# Nanobody mutations against a MobA-like NTP transferase domain

The starting design was a 122-residue nanobody that sat with its CDR3 along a strand of the target and its CDR2 against an adjoining loop and a helix. The target was a MobA-like NTP transferase domain-containing protein from Pseudomonadota. All structures and binding effects described here were computed rather than measured, and may be mistaken.

Target sequence: MSPPFPPSSAPVVIVLAAGRGERFSASGGSVHKLAALLAGRPVLEHVLAAVRSSGLPHHLVQADASRPGMGDSIAAGVRATADAPGWLILPADLPLVCGESLRAVAAALAQHAAAVPMYQGTRGHPVGFSVACRGGLLNLKGNQGAAPVLRAYQAMNSIAFLELDDIGIVTDIDTVEDLERAEVLLAAR

Starting design: EVKLVESGGGLVQPGGSLRLSCAASGFTFSNYNMAWYRQTPGKQRDLVADIRVYGGTKYGDSVKGRFTISRDNTKNTVYLQMNSLKPEDTAVYYCTAKPVISTSPEPSQRSWGQGTQVTVSS

The predicted pose of the binder on its target:
Amino acid sequence: MSPPFPPSSAPVVIVLAAGRGERFSASGGSVHKLAALLAGRPVLEHVLAAVRSSGLPHHLVQADASRPGMGDSIAAGVRATADAPGWLILPADLPLVCGESLRAVAAALAQHAAAVPMYQGTRGHPVGFSVACRGGLLNLKGNQGAAPVLRAYQAMNSIAFLELDDIGIVTDIDTVEDLERAEVLLAAR
Amino acid sequence: EVKLVESGGGLVQPGGSLRLSCAASGFTFSNYNMAWYRQTPGKQRDLVADIRVYGGTKYGDSVKGRFTISRDNTKNTVYLQMNSLKPEDTAVYYCTAKPVISTSPEPSQRSWGQGTQVTVSS
Repeated sequence: MSPPFPPSSAPVVIVLAAGRGERFSASGGSVHKLAALLAGRPVLEHVLAAVRSSGLPHHLVQADASRPGMGDSIAAGVRATADAPGWLILPADLPLVCGESLRAVAAALAQHAAAVPMYQGTRGHPVGFSVACRGGLLNLKGNQGAAPVLRAYQAMNSIAFLELDDIGIVTDIDTVEDLERAEVLLAAR
Repeated sequence: EVKLVESGGGLVQPGGSLRLSCAASGFTFSNYNMAWYRQTPGKQRDLVADIRVYGGTKYGDSVKGRFTISRDNTKNTVYLQMNSLKPEDTAVYYCTAKPVISTSPEPSQRSWGQGTQVTVSS
């Protein structure tokens, strides 16, 4: 299958890599969870590889003392890419996410204000936001995530919920046990 | 309303072939994952093959290599090509549809056709 041409007007994947990983350390992790190895590669590198395979542009948001919360990080990423036709908010701790899932979320934004991927009834990542959501995303601050922005569109039936067969969209790494489970899931692919 | 009409079932000799068709209407066909399930009396319905909008095709272990699912979005039709048929393939075959995109977070329900009988007998 031929990949699509890289779209200069595609939604941008905002990769959120600003978390401290405290649960991972408390569970016995000796390095930051994004640097921990999964099949010989850092967790963050798995995520960036999936983003590259999607063909979508991306912007990495790293830790910044002036922006300690998730809402601050999302707003910073959106501000840095304000001219984009939309955004996919992707936490960097999902090393099993597939590039096809990113493309599916991005495609749904052509006809919906936001898109939420679902795996067997569980909401996953990335959540997609069209330009209609720009103001809401820019107003996020502190530790709030993007849920308030989604709620603004729920009553208008403007959210697409996508059934995807990608366990990676719900497999986040918070503890050493999570990393061990991800090794098993990856080996079974 | 979702409407699924299967055809192409019948009696066939072991080693033979059949092609099932499922004509779909009442929904945006290209936004639905389509599948074939089968059921023998007294048993659960088993996945035969599924063809997804995102994620390609999947097959049950007992039919892999012998059956091929396909879809034609211009005709709103899903097909199941069944080759090298065996007596154990005897079952009622159901076409199913499940939306990929919904405006509700609730799990989507699978819609079912009426079924078509396939009998593999010498």

Residues are numbered sequentially along each chain, not by an antibody scheme. In the binder's CDR3, V100 and S102 made backbone-to-backbone hydrogen bonds with target E163 and F161, respectively. Binder I101 rested against target A160, T103 against target N157, and P105 against target F161. In CDR2, R52 and K58 formed salt bridges with target D165, while Y54 lay against target A104 and L164. Each trial mutated the parent sequence, meaning the best design up to that point.

Trial 1. In simulations of the complex, the P105W variant bound far less favorably than the parent sequence. The CDR3 proline had rested against target F161, and with tryptophan the binder could not be placed reliably. A compact ring that also restrains the backbone probably suited this spot better than a bulky indole. P105 was retained.

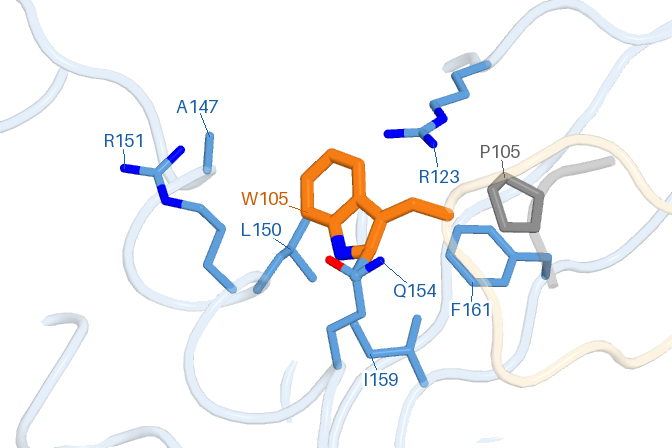
P105W near target F161 and I159, with the old side chain in gray, the new one in orange and target residues in blue. In every panel, a dashed line is a polar contact in that particular model; only those that persist from model to model count as bonds in the text.

Trial 2. The R52H variant's predicted binding fell far short of the parent sequence's. The CDR2 arginine had formed a salt bridge with target D165, and the variant had no dependable binding position. Histidine is shorter and mostly uncharged at neutral pH, so it probably could not replace that pairing. R52 stayed.

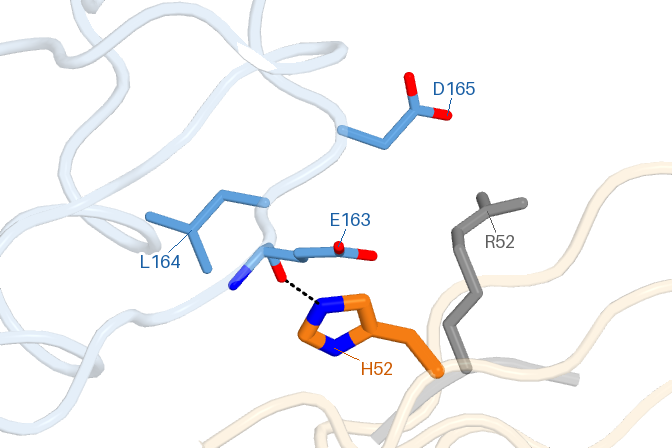
R52H with target E163, L164 and D165.

Trial 3. The S108G variant was set against the parent sequence, and its computed binding was superior. This CDR3 serine had only grazed target E163, and glycine made no lasting contact. The contacts did not explain the gain, although glycine may have let the loop adopt a more comfortable backbone shape. S108G was carried forward.

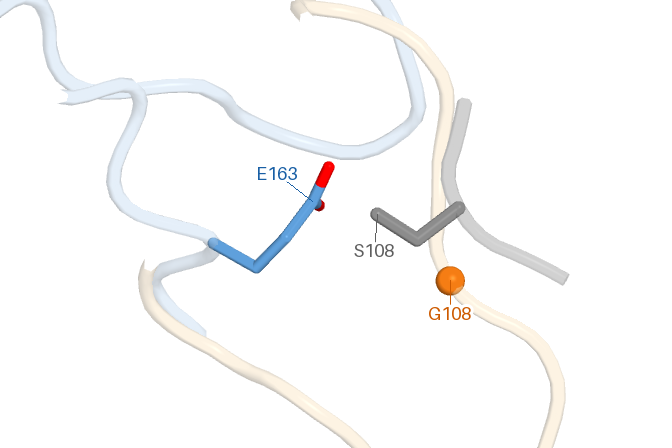
S108G with target E163.

Trial 4. Relative to the parent sequence, I101L made the nanobody a poorer predicted binder. In the current parent, this CDR3 isoleucine lay against target L162. Leucine touched target H112 and A160 as well, and binder R52 gained packing against target D165. The wider contact did not help, perhaps because isoleucine's beta-branched shape better supported an extended backbone. I101 was kept.

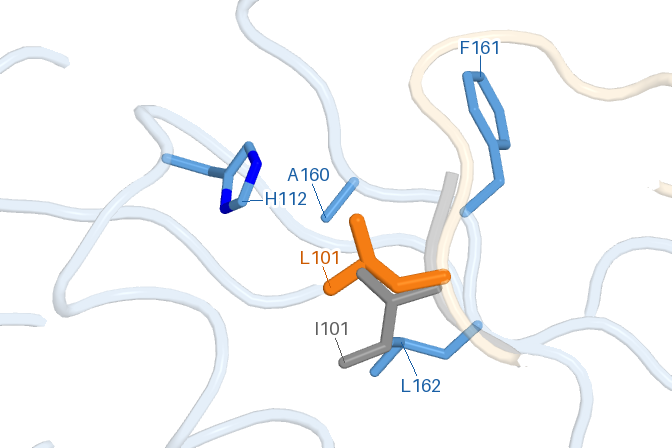
I101L with target H112, A160, F161 and L162.

Trial 5. Carrying T103F, the binder was severely impaired in modelled binding compared with the parent sequence. The CDR3 threonine had sat against target N157, whereas the variant gave no trustworthy arrangement of the complex. An aromatic ring was probably too large so close to the paired backbones. The mutation was dropped.

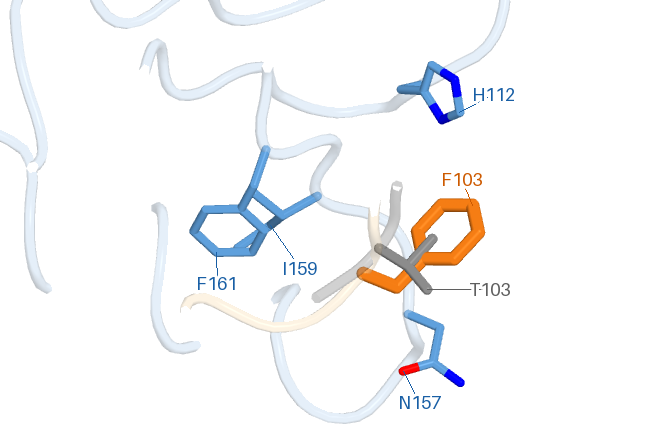
T103F with target H112, N157, I159 and F161.

Trial 6. In the simulated complex, the S104N variant bound about as favorably as the parent sequence. Serine and asparagine both made only glancing contact with target F161, suggesting that this CDR3 position gave a longer polar side chain little to engage. S104 remained.

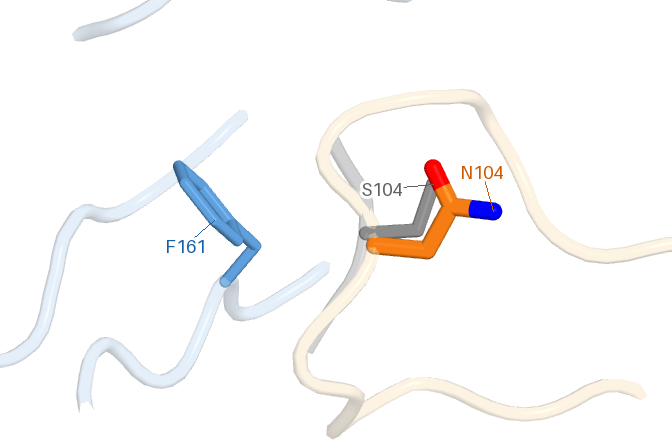
S104N with target F161.

Trial 7. The I101F variant greatly underperformed the parent sequence in predicted binding. Isoleucine had fitted against target L162, but with phenylalanine the binder's placement became uncertain. Position 101 lies between the CDR3 residues that hydrogen-bonded to the target backbone, and a rigid ring may have disturbed that pairing. The parent was unchanged.

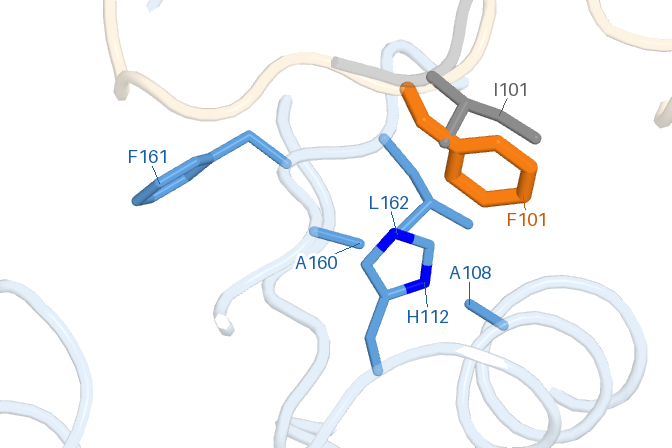
I101F with target H112, A160 and L162.

Trial 8. When the K98R variant was compared with the parent sequence, its computed binding was essentially indistinguishable. The CDR3 lysine had made no persistent contact, while arginine reached target E163 and formed a salt bridge. The cost of removing water from the charges and ordering a long side chain may have offset the attraction. K98R was not adopted.

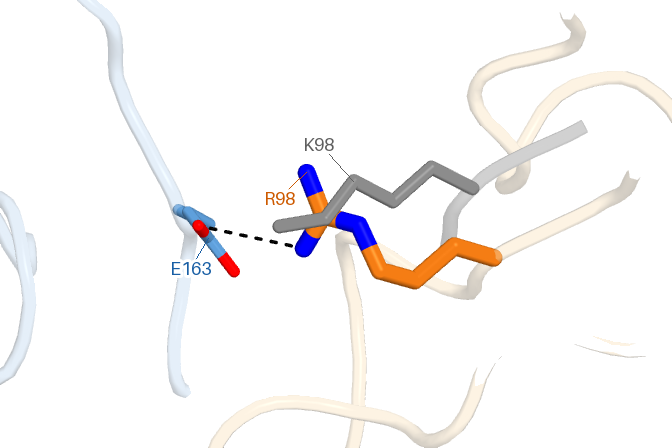
K98R with target E163.

Trial 9. T103S left the nanobody a roughly equivalent predicted binder relative to the parent sequence. Threonine's contact with target N157 gave way to light touches on target I159 and F161. Taken with T103F, this suggested that small size mattered more here than threonine's methyl group. T103 stayed.

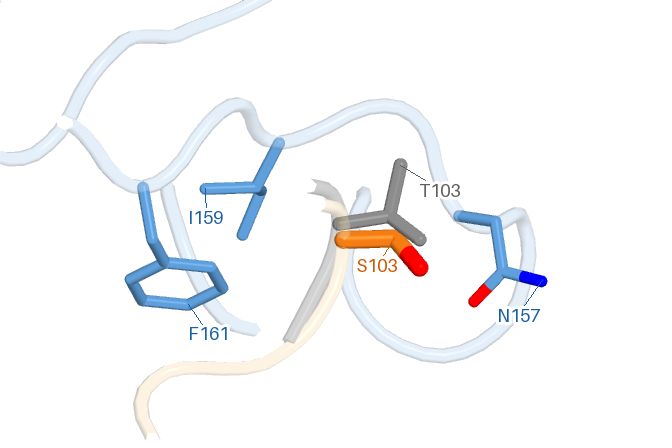
T103S with target N157, I159 and F161.

Trial 10. With I101W, the binder was predicted to be heavily impaired in relation to the parent sequence. Isoleucine had met target L162, whereas tryptophan yielded no credible docked position. As with phenylalanine, the likely cause was too much bulk beside the target strand. The mutation was discarded.

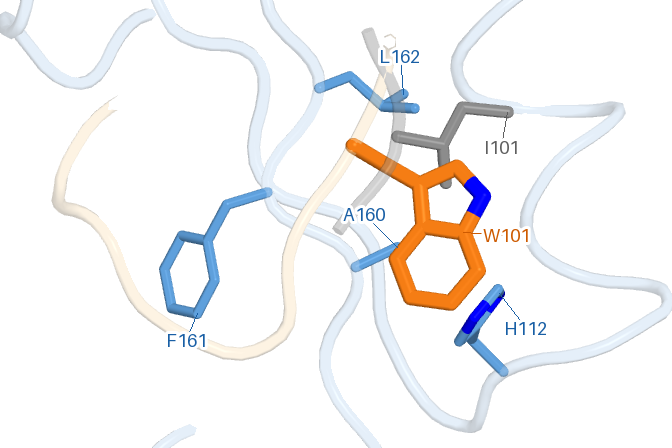
I101W with target H112, A160, F161 and L162.

Trial 11. In simulations, the S102V variant bound much less favorably than the parent sequence. The CDR3 serine had shared a backbone hydrogen bond with target F161, and the variant could not be positioned with confidence. Valine has the same backbone groups, so its branched, nonpolar side chain presumably crowded the site or removed a hydroxyl useful to the loop. S102 was retained.

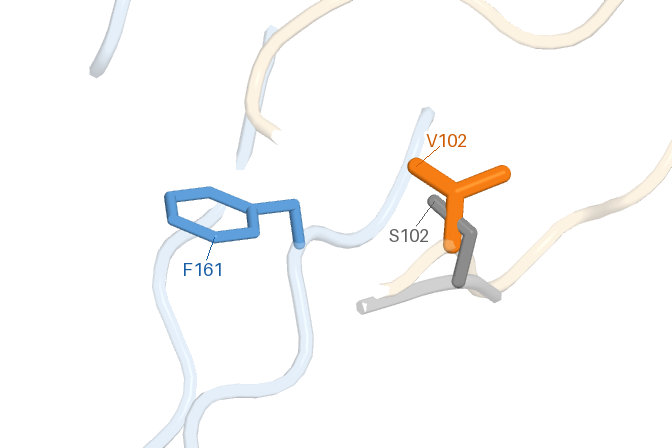
S102V with target F161.

Trial 12. The Y54R variant's modelled binding paralleled that of the parent sequence. The CDR2 tyrosine had covered target A104 and L164. Arginine lay against target R103 and A104, bringing like charges close together. Packing by its long side chain may have balanced the repulsion and the lost L164 contact. Y54R was not carried forward.

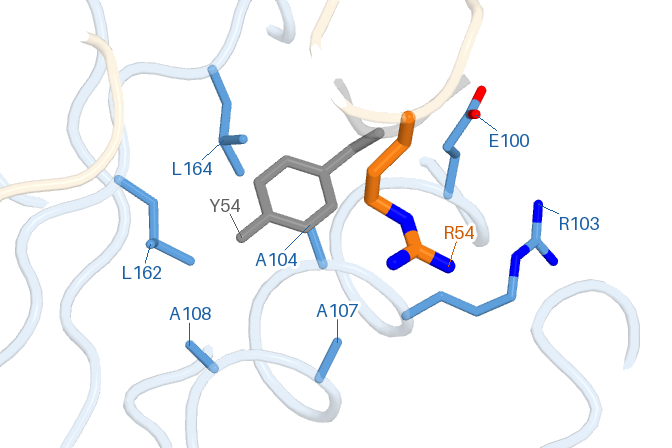
Y54R with target E100, R103, A104 and L164.

Trial 13. Set against the parent sequence, the Y54F variant was superior in predicted binding. Phenylalanine kept the ring's contacts with target A104 and L164. Both are nonpolar, so the gain plausibly came from shedding a hydroxyl that was poorly satisfied near this patch. Y54F joined S108G in the parent sequence.

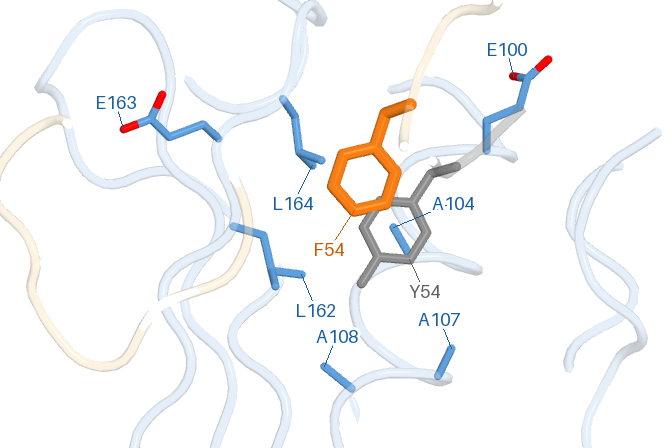
Y54F with target A104, L162 and L164.

Trial 14. Relative to the parent sequence, G108N made the nanobody a poorer binder in the predictions. Neither residue held a contact with the target. Glycine had now fared better than both serine and asparagine, which pointed to an effect on CDR3 conformation. G108 was kept.

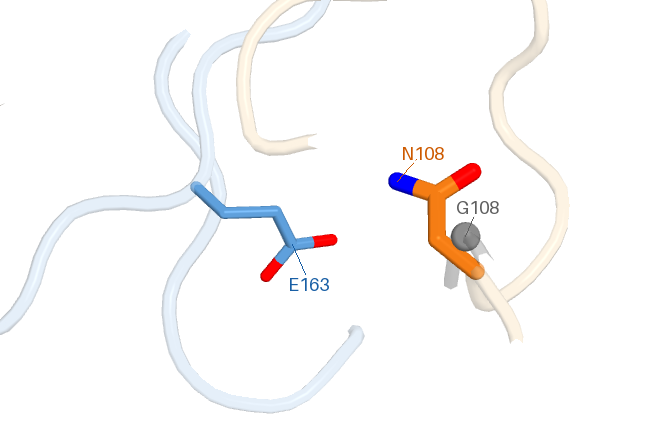
G108N with target E163.

Trial 15. Carrying I101M, the binder was impaired in computed binding compared with the parent sequence. Methionine preserved the contact with target L162 and added one with target A160. Like leucine, it touched more of the target yet fared worse, possibly because it is more flexible than isoleucine and lacks the beta branch. I101 stayed.

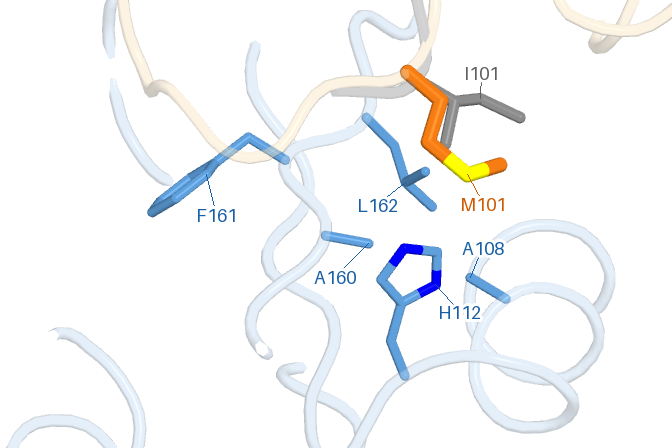
I101M with target H112, A160 and L162.

Trial 16. In the modelled complex, the S104I variant bound about as well as the parent sequence. Isoleucine only brushed target F161, as serine had. The side chain was apparently not placed to turn added hydrophobic surface into useful packing. The parent was unchanged.

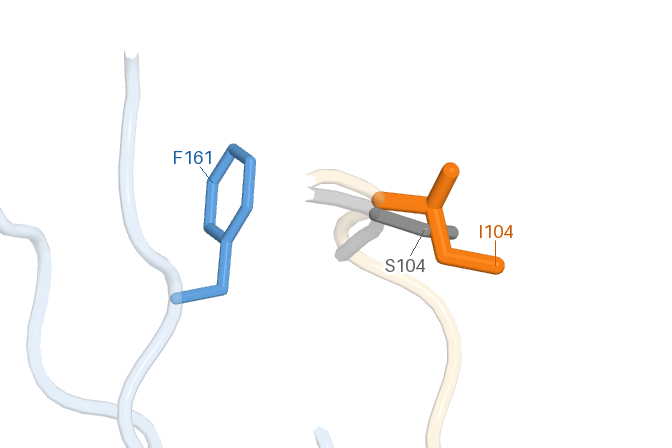
S104I with target F161.

Trial 17. The S104D variant's predicted binding was on a par with the parent sequence's. Aspartate kept the same marginal contact with target F161. Polar, hydrophobic and acidic replacements had all been tolerated, suggesting that this side chain mostly faced solvent. S104 remained.

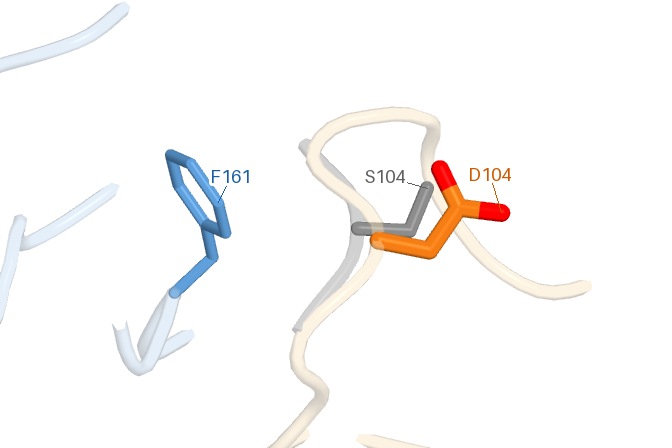
S104D with target F161.

Trial 18. The G55S variant was weighed against the parent sequence, and its computed binding was better. Neither glycine nor serine at this CDR2 position made a sustained contact, so the contacts left the gain unexplained. Serine may have steadied the loop bearing binder R52 and F54. G55S was carried forward.

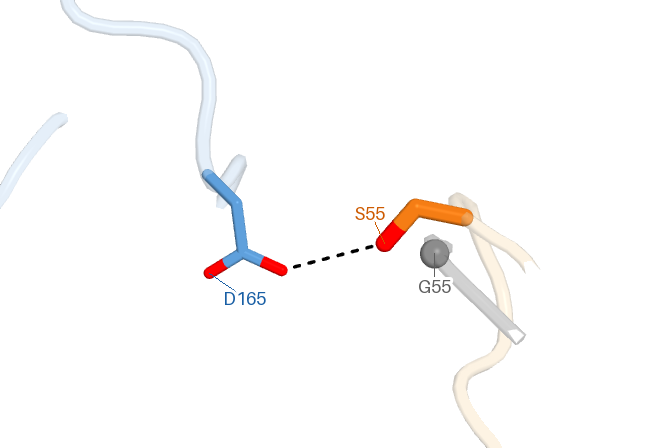
G55S with target D165.

The best design overall combined Y54F, G55S and S108G.

Final design: EVKLVESGGGLVQPGGSLRLSCAASGFTFSNYNMAWYRQTPGKQRDLVADIRVFSGTKYGDSVKGRFTISRDNTKNTVYLQMNSLKPEDTAVYYCTAKPVISTSPEPGQRSWGQGTQVTVSS

It was predicted to bind far better than the starting design, with moderate confidence in the modelled interface. Binder R52 still paired with target D165, although K58 no longer showed its salt bridge, and binder F54 lay against target A104, L162 and L164. CDR3 kept its backbone hydrogen bonds, with V100 also resting against target E163.

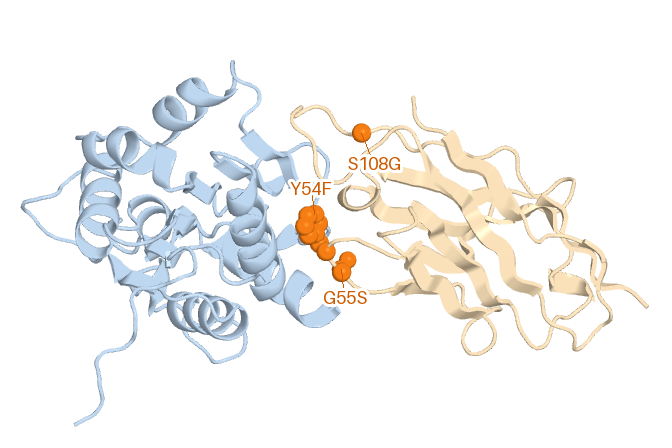
The whole final complex, with the target in pale blue, the binder in pale orange and the side chains that differ from the start as orange spheres.

For this target, the predictions favored a CDR3 that paired its backbone with target F161 and E163 through S102 and V100. Around that pairing, they favored isoleucine at binder position 101 against target L162, serine over valine at 102, a small threonine or serine at 103, and proline at 105 against target F161. In CDR2, they favored arginine at 52 opposite target D165 and phenylalanine at 54 on the nonpolar patch. Serine at 55 and glycine at 108 helped without steady contact, probably through loop shape, while position 104 accepted every replacement tried.

The mutations to avoid most were aromatic bulk at binder positions 101, 103 and 105, valine at 102 and histidine at 52. Leucine or methionine at 101 and asparagine at 108 carried smaller predicted penalties. Added contacts alone, even a new salt bridge, were no assurance of better predicted binding.